The target is small ribosomal subunit protein uS11 from Cereibacter sphaeroides: MARDKTRMKRKERKNIAAGVAHVNSSFNNTKILISDVQGNAISWSSAGTMGFKGSRKSTPYAAQMAAEDAAKKAQDHGMKTIEVEVQGPGSGRESALRALAAAGLNITSIRDVTPMAHNGCRPPKRRRV

The starting binder is an antibody Fv: VH: QVQLQESGPGLVKPSETLSLTCTVSGFSVSGNALHWVRQAPGKGLEWLGVIYSKDLAQYNTPFTSRLTISVDTSKNQFSLKLSSVTAADTAVYYCARTRHFVFDHWGQGTLVTVSS VL: EIVLTQSPDFQSVTPKEKVTITCRASQSVSKALHWYQQKPDQSPKLLIKHASTLQSGIPSRFSGSGSGTDFTLTINSLEAEDAATYYCQQNLNHPWTFGQGTKLEIK

Folding the sequences together gives this model.
């Protein structure tokens, strides 16, 4: 039987071709936020929202699933090209990076913004009155 | 001071493998998108590919069967191997980095001639 | 792949004249179109990013415009040092592609 187009409209699309993916791998979770170039959120996902629990939230597989989900959502808004900011150690961020590329997003540049060493371009806050 | 420098043989015989190394300083090959671009004599620029990590590289379509880009984090280098070369592969080869969506630094280029 | 076609291929120009170089994409690249200058025996140098944003350190006589498929690089008052080959480049999609180049010479 022909499945008629009973849905006349899909989700509203923002038609945003370029943006920034922020990949944050913490001890407890991997979070992926994709924004436009002005920083307005377009899509996000995490190991938690993908259903992983406890220590499995910090695994490479959980990171892959979160990145794939965030990428699909961003692509529904027309996204094709991203810069990637990666933060945190380990293979979870590598798996997220591979998943973003495998989803078909064009990665133009990568910045490792992990705060321990090279994100230290900002000195610690010091206040004196 | 960000620097990229290409090195390798200037002459390669047909059917052999062209092998180049890019040595970088002022930044780490880890956590950067690193590219190879070439320019045949008297012709325009041709993007060859990019590497994001040791396990993730992407190549221009005509080169997918012949080109390998790899990274050596211990030497802070990345490299190009192009197999089965012909005279059409004679070019100046550049290594380059992207930041903020654009090529912000290029090596000086190295001429590779494919000749018997 | 997205083909970028520049016009003209070559132009001989007089100092202080306005120069316009066009780049047409075979499909939309949005604003992911960048302009590079290359002088003889040198590596390319970024002039304009994102179609119209002037790179830091580039003289204000250079400007860019356009979006989608039609783009223009303008040199408002040409100087002798601007003799070079100019390339447009897109990176909306892989493979990244360059235009064939526009060579400017000074009369």
């Amino acid at each position: 039987m022909a499945r008629d187009k009973t849905r006349m409209k899909r989700k509203e699309r923002k038609n945003i071709a370029a943006g920034v993916a922020h990949v944050n791998s913490s001890f407890n979770n991997t979070k992926i936020l994709i924004s436009d170039v002005q920083g307005n959120a377009i899509s996000w996902s995490s190991a938690g929202t993908m259903g992983f629990k406890g220590s499995r939230k910090s695994t490479p597989y959980a990171a892959q699933m979160a990145a794939e989900d965030a990428a699909k959502k961003a692509q529904d808004h027309g996204m094709k090209t991203i810069e990637v900011e990666v933060q945190g150690p380990g293979s979870g961020r590598e798996s997220a990076l591979r998943a973003l590329a495998a989803a078909g997003l064009n990665i133009t540049s990568i910045r490792d913004v992990t705060p321990m060493a090279h994100n230290g371009c900002r000195p610690p806050k010091r206040r004196r009155v | 001071q960000v620097q990229l420098q290409e090195s390798g043989p200037g002459l390669v015989k047909p059917s052999e493998t062209l092998s180049l190394t890019c040595t970088v300083s002022g930044f780490s090959v880890s956590g950067n998108a690193l590219h190879w671009v070439r320019q045949a004599p008297g012709k325009g620029l041709e993007w060859l590919g990019v590497i994001y990590s040791k396990d993730l590289a992407q190549y221009n379509t005509p080169f997918t069967s012949r080109l390998t880009i790899s990274v050596d984090t211990s030497k802070n280098q990345f490299s190009l191997k192009l197999s089965s070369v012909t005279a059409a592969d004679t070019a100046v080869y550049y290594c380059a980095r992207t930041r903020h969506f654009v090529f912000d630094h290029w090596g000086q280029g190295t001429l590779v001639t494919v000749s018997s | 792949e997205i083909v970028l076609t520049q016009s003209p291929d070559f132009q001989s120009v007089t100092p202080k004249e306005k120069v316009t170089i066009t780049c047409r994409a075979s499909q939309s690249v949005s604003k992911a179109l960048h302009w590079y200058q290359q002088k003889p025996d040198q590596s390319p140098k970024l002039l304009i990013k994102h179609a119209s944003t002037l790179q830091s350190g580039i003289p204000s006589r250079f400007s860019g415009s356009g979006s989608g498929t039609d783009f223009t690089l303008t040199i408002n008052s040409l100087e002798a040092e601007d003799a070079a080959t100019y390339y447009c480049q897109q990176n909306l999609n892989h493979p990244w592609t360059f235009g064939q180049g526009t060579k400017l010479e000074i009369k």

Numbering runs sequentially along each chain, not by an antibody scheme. The site centres on two target strands and an adjoining loop, spanning Thr81 to Glu85 and Asn106 to Arg111. It mixes hydrophobic side chains and accessible backbone with charged residues, including Glu83 and Arg111. Every structure and binding outcome here is computed, and none comes from measurement.

## Mutant 1

Changing heavy-chain alanine 33 to histidine is predicted to weaken binding greatly. Ala33 rests against target Ser109, probably leaving little room for a ring, although the mutant cannot be placed reliably enough to confirm a clash.

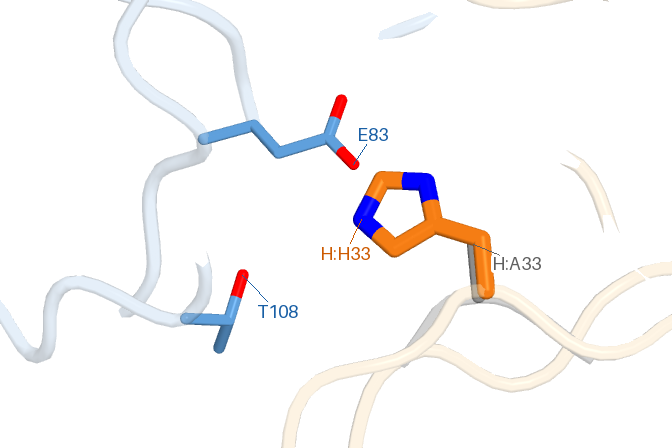
Heavy-chain alanine 33 (gray, overlaid on the new pose) to histidine (orange), with target Glu83 and Thr108 in blue. These views use one predicted model apiece and draw its polar contacts as dashes; the description keeps to bonds found in a majority of the models.

## Mutant 2

Heavy-chain histidine 100 to lysine scores level with the starting design and is not kept. The backbone hydrogen bond to target Glu83 survives, and another forms to Ser109 without evident benefit.

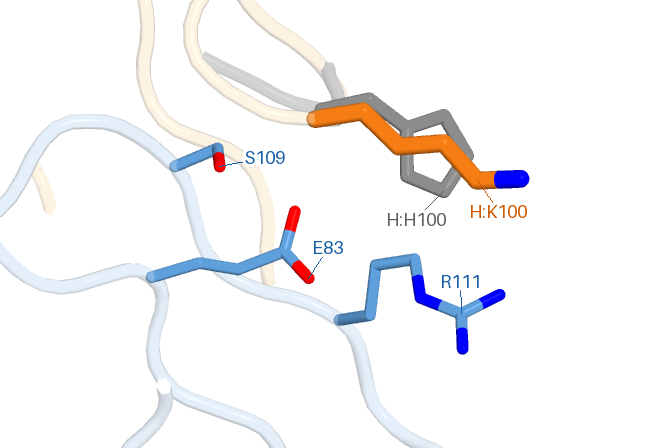
Heavy-chain histidine 100 to lysine, with target Glu83, Ser109 and Arg111.

## Mutant 3

Heavy-chain histidine 100 to glutamine scores far below the start, and its pose is uncertain. Glutamine could supply the same backbone bond, so the side chain seems to matter. Unlike histidine and lysine, it cannot carry a positive charge near target Glu83.

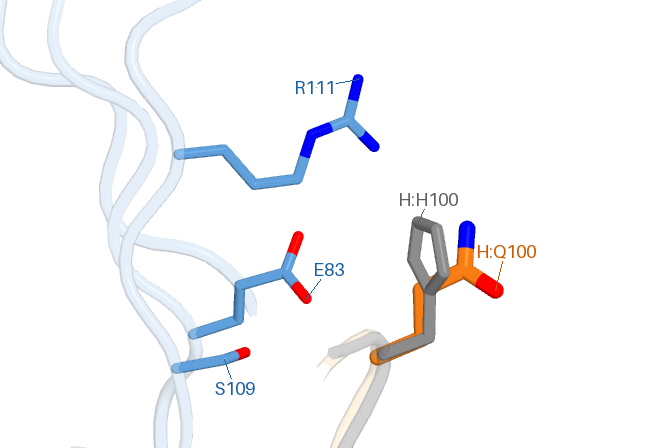
Heavy-chain histidine 100 to glutamine, with target Glu83, Ser109 and Arg111.

## Mutant 4

This mutant combines heavy-chain tyrosine 52 to isoleucine and serine 53 to threonine with light-chain alanine 32 to phenylalanine. Predicted binding is essentially unchanged, so the start stands.

Ile52 still touches target Ile107 and Ile110 but lacks tyrosine's hydrogen bond. Thr53 adds packing against target Glu94, and Phe32 reaches target Ala18, while light-chain Asn91 loses its backbone bonds to the target. Gains and losses may cancel.

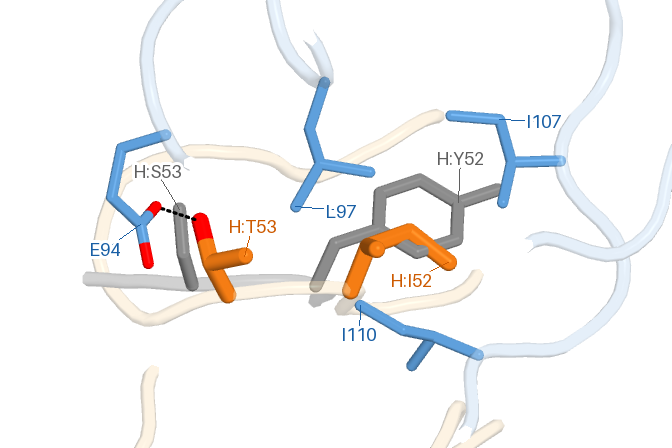
Heavy-chain tyrosine 52 to isoleucine and serine 53 to threonine, with target Glu94, Ile107 and Ile110.

## Mutant 5

Pairing heavy-chain serine 53 to threonine with light-chain serine 30 to asparagine underperforms the start in silico. Ser53 hydrogen-bonds to target Glu94, and Ser30 grazes target Ala17. Without a dependable new pose, contacts cannot explain the decline.

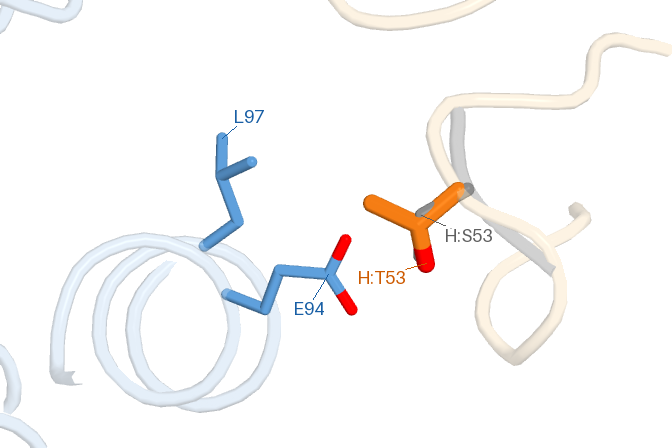
Heavy-chain serine 53 to threonine, with target Glu94 and Leu97.

## Mutant 6

Heavy-chain asparagine 32 to tyrosine, threonine 98 to serine and arginine 99 to glutamine together score far below the start. Thr98 bonds to the backbone of target Thr108, while the other two lightly brush the neighbouring strand. The mutant's placement is unclear, and no single change can be blamed.

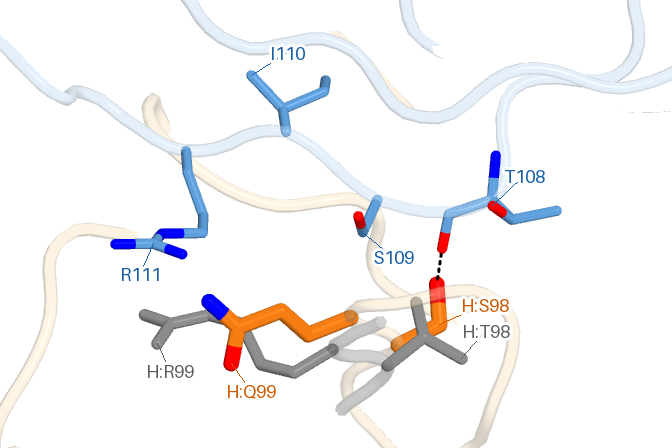
Heavy-chain threonine 98 to serine and arginine 99 to glutamine, with target Thr108 through Arg111.

## Mutant 7

Heavy-chain tyrosine 52 to tryptophan is predicted to weaken binding sharply. No trustworthy pose emerges, but the larger ring may not fit where tyrosine meets target Ile107 and Ile110.

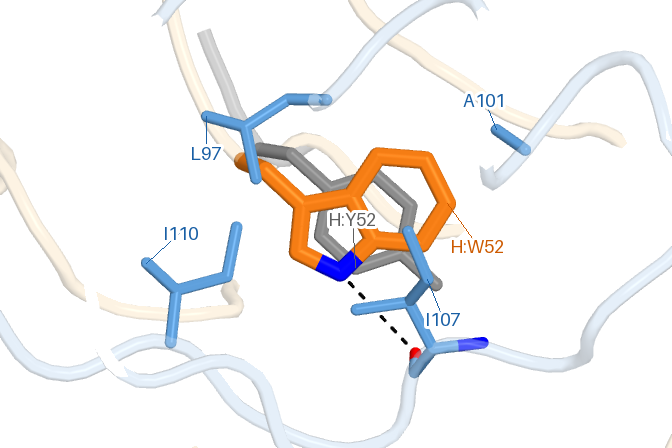
Heavy-chain tyrosine 52 to tryptophan, with target Leu97, Ala101, Ile107 and Ile110.

## Mutant 8

On its own, heavy-chain serine 53 to threonine scores below the start. Threonine keeps the hydrogen bond to target Glu94 and adds packing there, but heavy-chain Leu56 loses target Arg98. The extra methyl group may nudge the loop unfavourably.

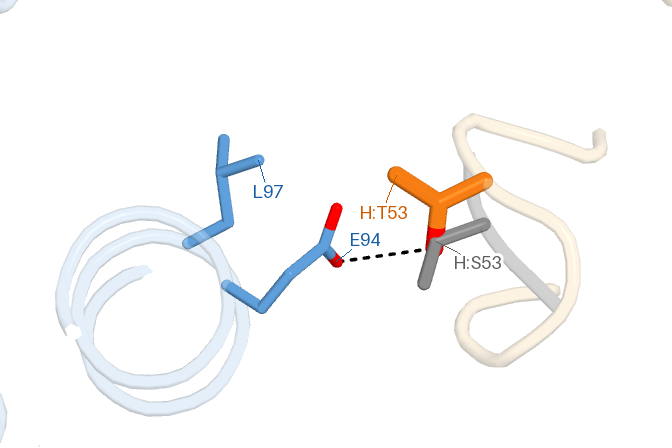
Heavy-chain serine 53 to threonine, with target Glu94 and Leu97.

## Mutant 9

On its own, heavy-chain tyrosine 52 to isoleucine outperforms the start in silico and becomes the best design so far. It gives up the hydrogen bond to the backbone of target Ile107 but still lies against Ile107 and Ile110. Elsewhere, heavy-chain His100 gains packing with target Arg111 and light-chain His94 with target Asn106, while some contacts with target Thr81 disappear.

With isoleucine above tyrosine and tryptophan far below it, this hydrophobic patch appears to value a compact side chain more than the hydrogen bond.

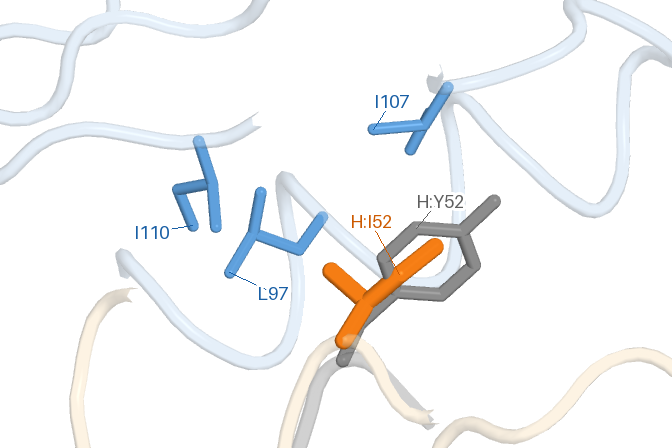
Heavy-chain tyrosine 52 to isoleucine, with target Leu97, Ile107 and Ile110.

## Mutant 10

Heavy-chain glutamine 58 to asparagine and histidine 100 to glutamate, with light-chain histidine 94 to phenylalanine, score far below mutant 9. The pose is unresolved. Glutamate might be repelled by target Glu83, to which His100 bonds, and phenylalanine cannot keep His94's hydrogen bond to target Asn106. Gln58 makes only glancing contact, but the effects cannot be separated.

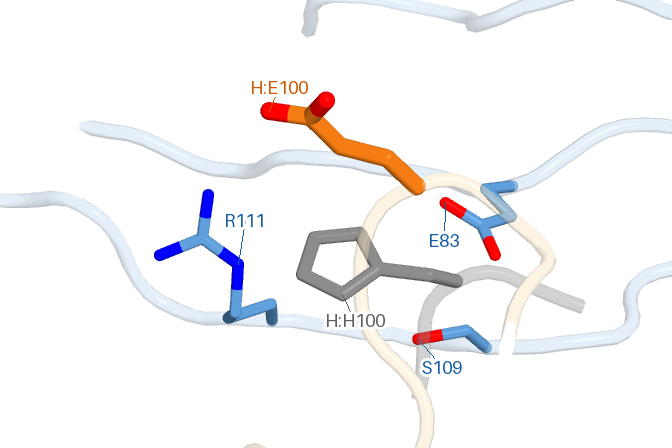
Heavy-chain histidine 100 to glutamate, with target Glu83, Ser109 and Arg111.

## Mutant 11

Light-chain leucine 92 to glutamine is predicted to weaken binding relative to mutant 9. Leucine nestles against target Ala17, Lys80 and Thr81. Glutamine retains only the Lys80 packing, though its backbone bonds to Thr81, and heavy-chain Ile52 loses target Ile110. A nonpolar side chain seems better suited here.

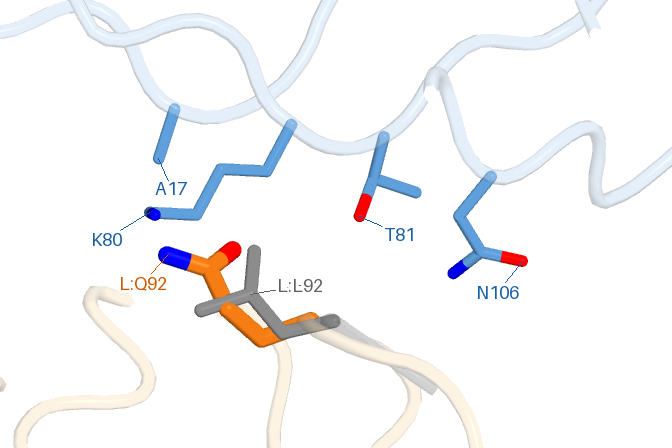
Light-chain leucine 92 to glutamine, with target Ala17, Lys80 and Thr81.

## Mutant 12

Heavy-chain glutamine 58 to phenylalanine plus light-chain leucine 92 to glutamine scores about even with mutant 9, which stays in place. Phe58 meets target Ala101, and Gln92 hydrogen-bonds to target Thr81 and Asn106. Comparison with mutant 11 suggests that phenylalanine offsets the cost of Gln92.

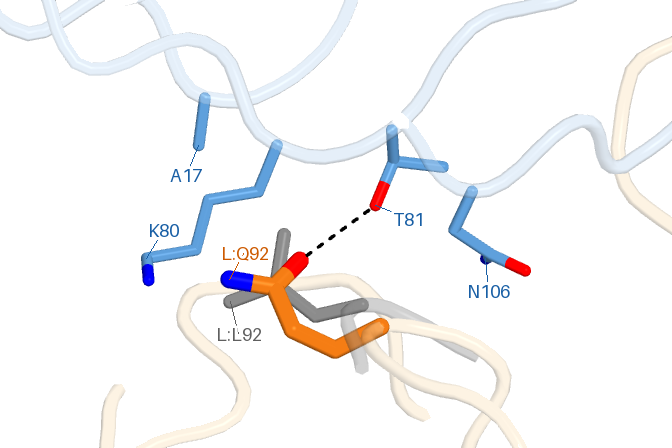
Light-chain leucine 92 to glutamine, with target Lys80, Thr81 and Asn106.

## Mutant 13

Heavy-chain isoleucine 52 to tyrosine and alanine 57 to serine, with light-chain serine 30 to asparagine, underperform mutant 9 by a wide margin in silico. Tyr52 regains its bond to target Ile107, Asn30 bonds to target Asn15, and Ser57 makes no lasting contact. Undoing Ile52 probably contributes, and the added hydrogen bonds do not compensate.

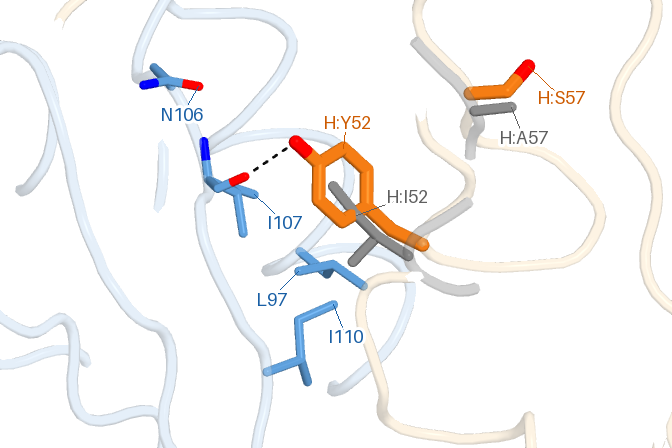
Heavy-chain isoleucine 52 to tyrosine and alanine 57 to serine, with target Ile107 and Ile110.

## Mutant 14

Heavy-chain serine 53 to threonine and histidine 100 to arginine, with light-chain lysine 31 to asparagine, score slightly above mutant 9. All three are carried forward.

Thr53 again adds packing with target Glu94. Arg100 keeps the backbone bond to target Glu83 but brings its positive charge near target Arg111, while light-chain position 31 has no stable contact before or after. Contacts with target Thr81 return. The small gain has no clear source, particularly as Thr53 alone is unfavourable in mutant 8.

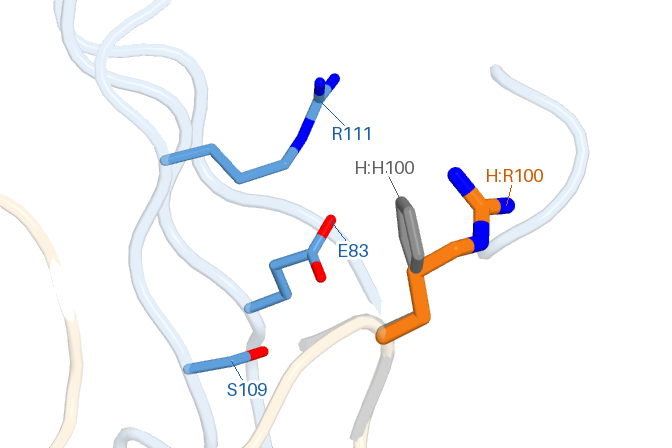
Heavy-chain histidine 100 to arginine, with target Glu83, Ser109 and Arg111.

## Mutant 15

Combining heavy-chain threonine 98 to glutamine with light-chain tryptophan 96 to threonine is predicted to strengthen binding over mutant 14, making this the best design so far. Thr98 bonds only to the backbone of target Thr108, whereas the longer glutamine links Thr108 and Glu83. Thr96 gives up tryptophan's contact with target Thr108.

The pose shifts. Heavy-chain Ile52 moves from target Ile107 onto Thr108 and Ser109, heavy-chain Thr53 meets target Ile110, and heavy-chain Leu56 leaves target Leu97 and Ala101. Removing the bulky ring may permit this movement, but neither change is tested alone.

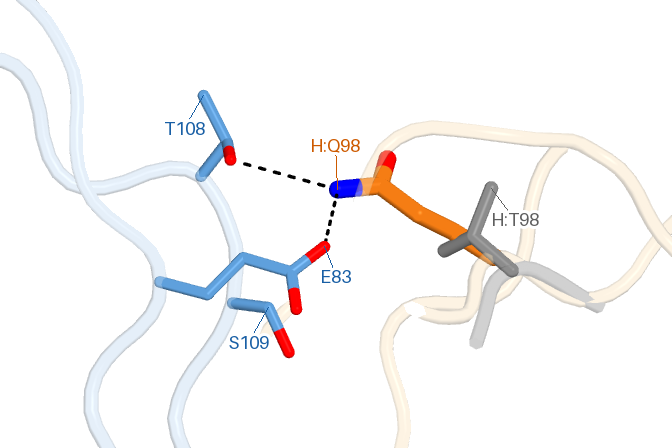
Heavy-chain threonine 98 to glutamine, old binder overlaid on the new pose, with target Glu83 and Thr108.

## Mutant 16

Heavy-chain glutamine 98 to threonine with light-chain histidine 94 to tyrosine scores far below mutant 15. Where His94 touches target Thr108, tyrosine covers Asn106 through Thr108 and bonds to the backbone of Ile107. However, Thr98 lacks the bond to target Glu83, and the pose moves, returning heavy-chain Ile52 to target Ile107. This fits a role for Gln98 in holding the newer pose, though tyrosine could also disrupt it.

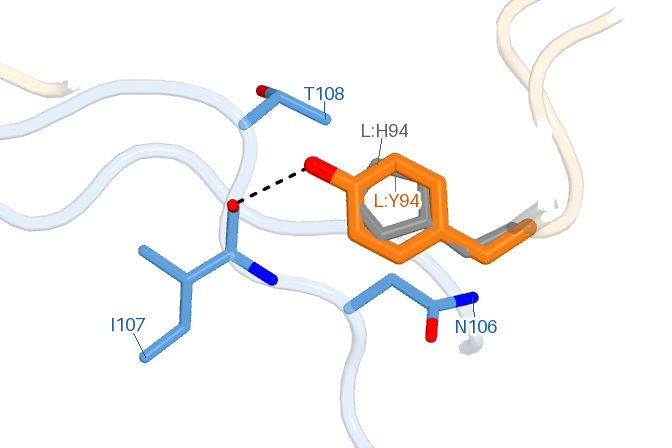
Light-chain histidine 94 to tyrosine, old binder overlaid on the new pose, with target Asn106 through Thr108.

## Mutant 17

Heavy-chain arginine 99 to tryptophan and phenylalanine 101 to leucine, with light-chain histidine 50 to tryptophan, underperform mutant 15 in silico. Trp99 removes a positive charge beside target Arg111, and Trp50 touches target Ala18 as well as Val37. Yet Phe101 spreads across target Ala18, Gly19, Val37 and Thr81 through Glu83, whereas leucine reaches only Glu83 and Thr108. Losing that broad contact plausibly outweighs any gains.

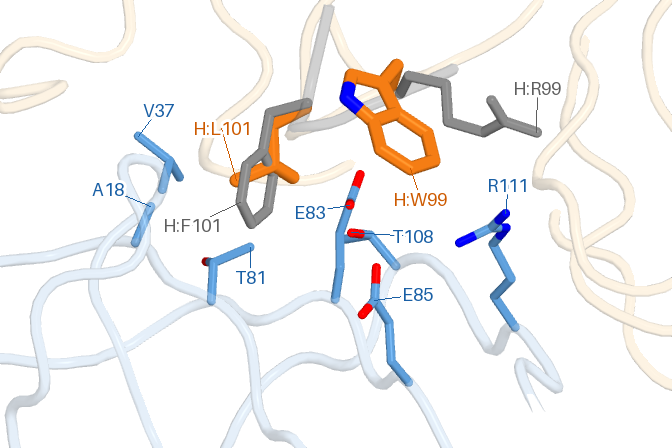
Heavy-chain phenylalanine 101 to leucine and arginine 99 to tryptophan, with target Val37, Glu83 and Arg111.

## What the target wants

Mutant 15 is the best overall and scores far above the start, with moderate confidence in its predicted interface. It carries heavy-chain Ile52, Thr53, Gln98 and Arg100, and light-chain Asn31 and Thr96.

Its sequence is: VH: QVQLQESGPGLVKPSETLSLTCTVSGFSVSGNALHWVRQAPGKGLEWLGVIITKDLAQYNTPFTSRLTISVDTSKNQFSLKLSSVTAADTAVYYCARQRRFVFDHWGQGTLVTVSS VL: EIVLTQSPDFQSVTPKEKVTITCRASQSVSNALHWYQQKPDQSPKLLIKHASTLQSGIPSRFSGSGSGTDFTLTINSLEAEDAATYYCQQNLNHPTTFGQGTKLEIK

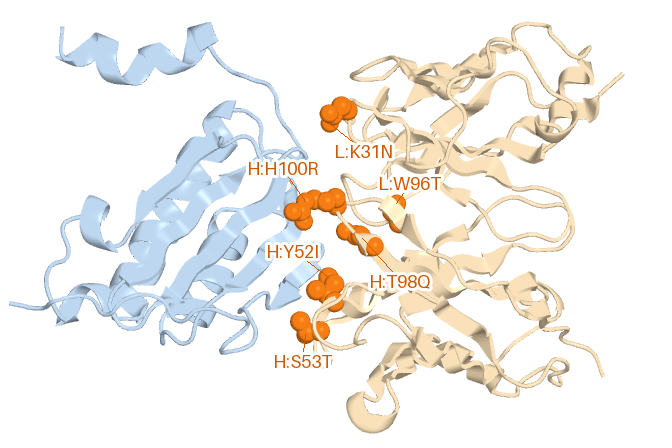
The final complex, with the target pale blue, the binder pale orange and changed side chains as orange spheres.

The predictions favour small or compact heavy-chain residues along target Thr108 to Ile110: alanine at 33 and isoleucine at 52, the only change that helps in isolation. They also favour heavy-chain Gln98 bridging target Glu83 and Thr108, paired with light-chain Thr96. Heavy-chain 100 appears to suit a side chain that can be positive, and Arg100 forms a salt bridge with target Glu85 in the final model. Around target Ala18 and Thr81, the preferred residues are a broad aromatic at heavy-chain 101 and leucine at light-chain 92.

The predictions discourage rings at heavy-chain 33 and 52, and glutamine or, less certainly, glutamate at heavy-chain 100. Extra hydrogen bonds alone are a poor guide, since several mutants gain them without scoring higher.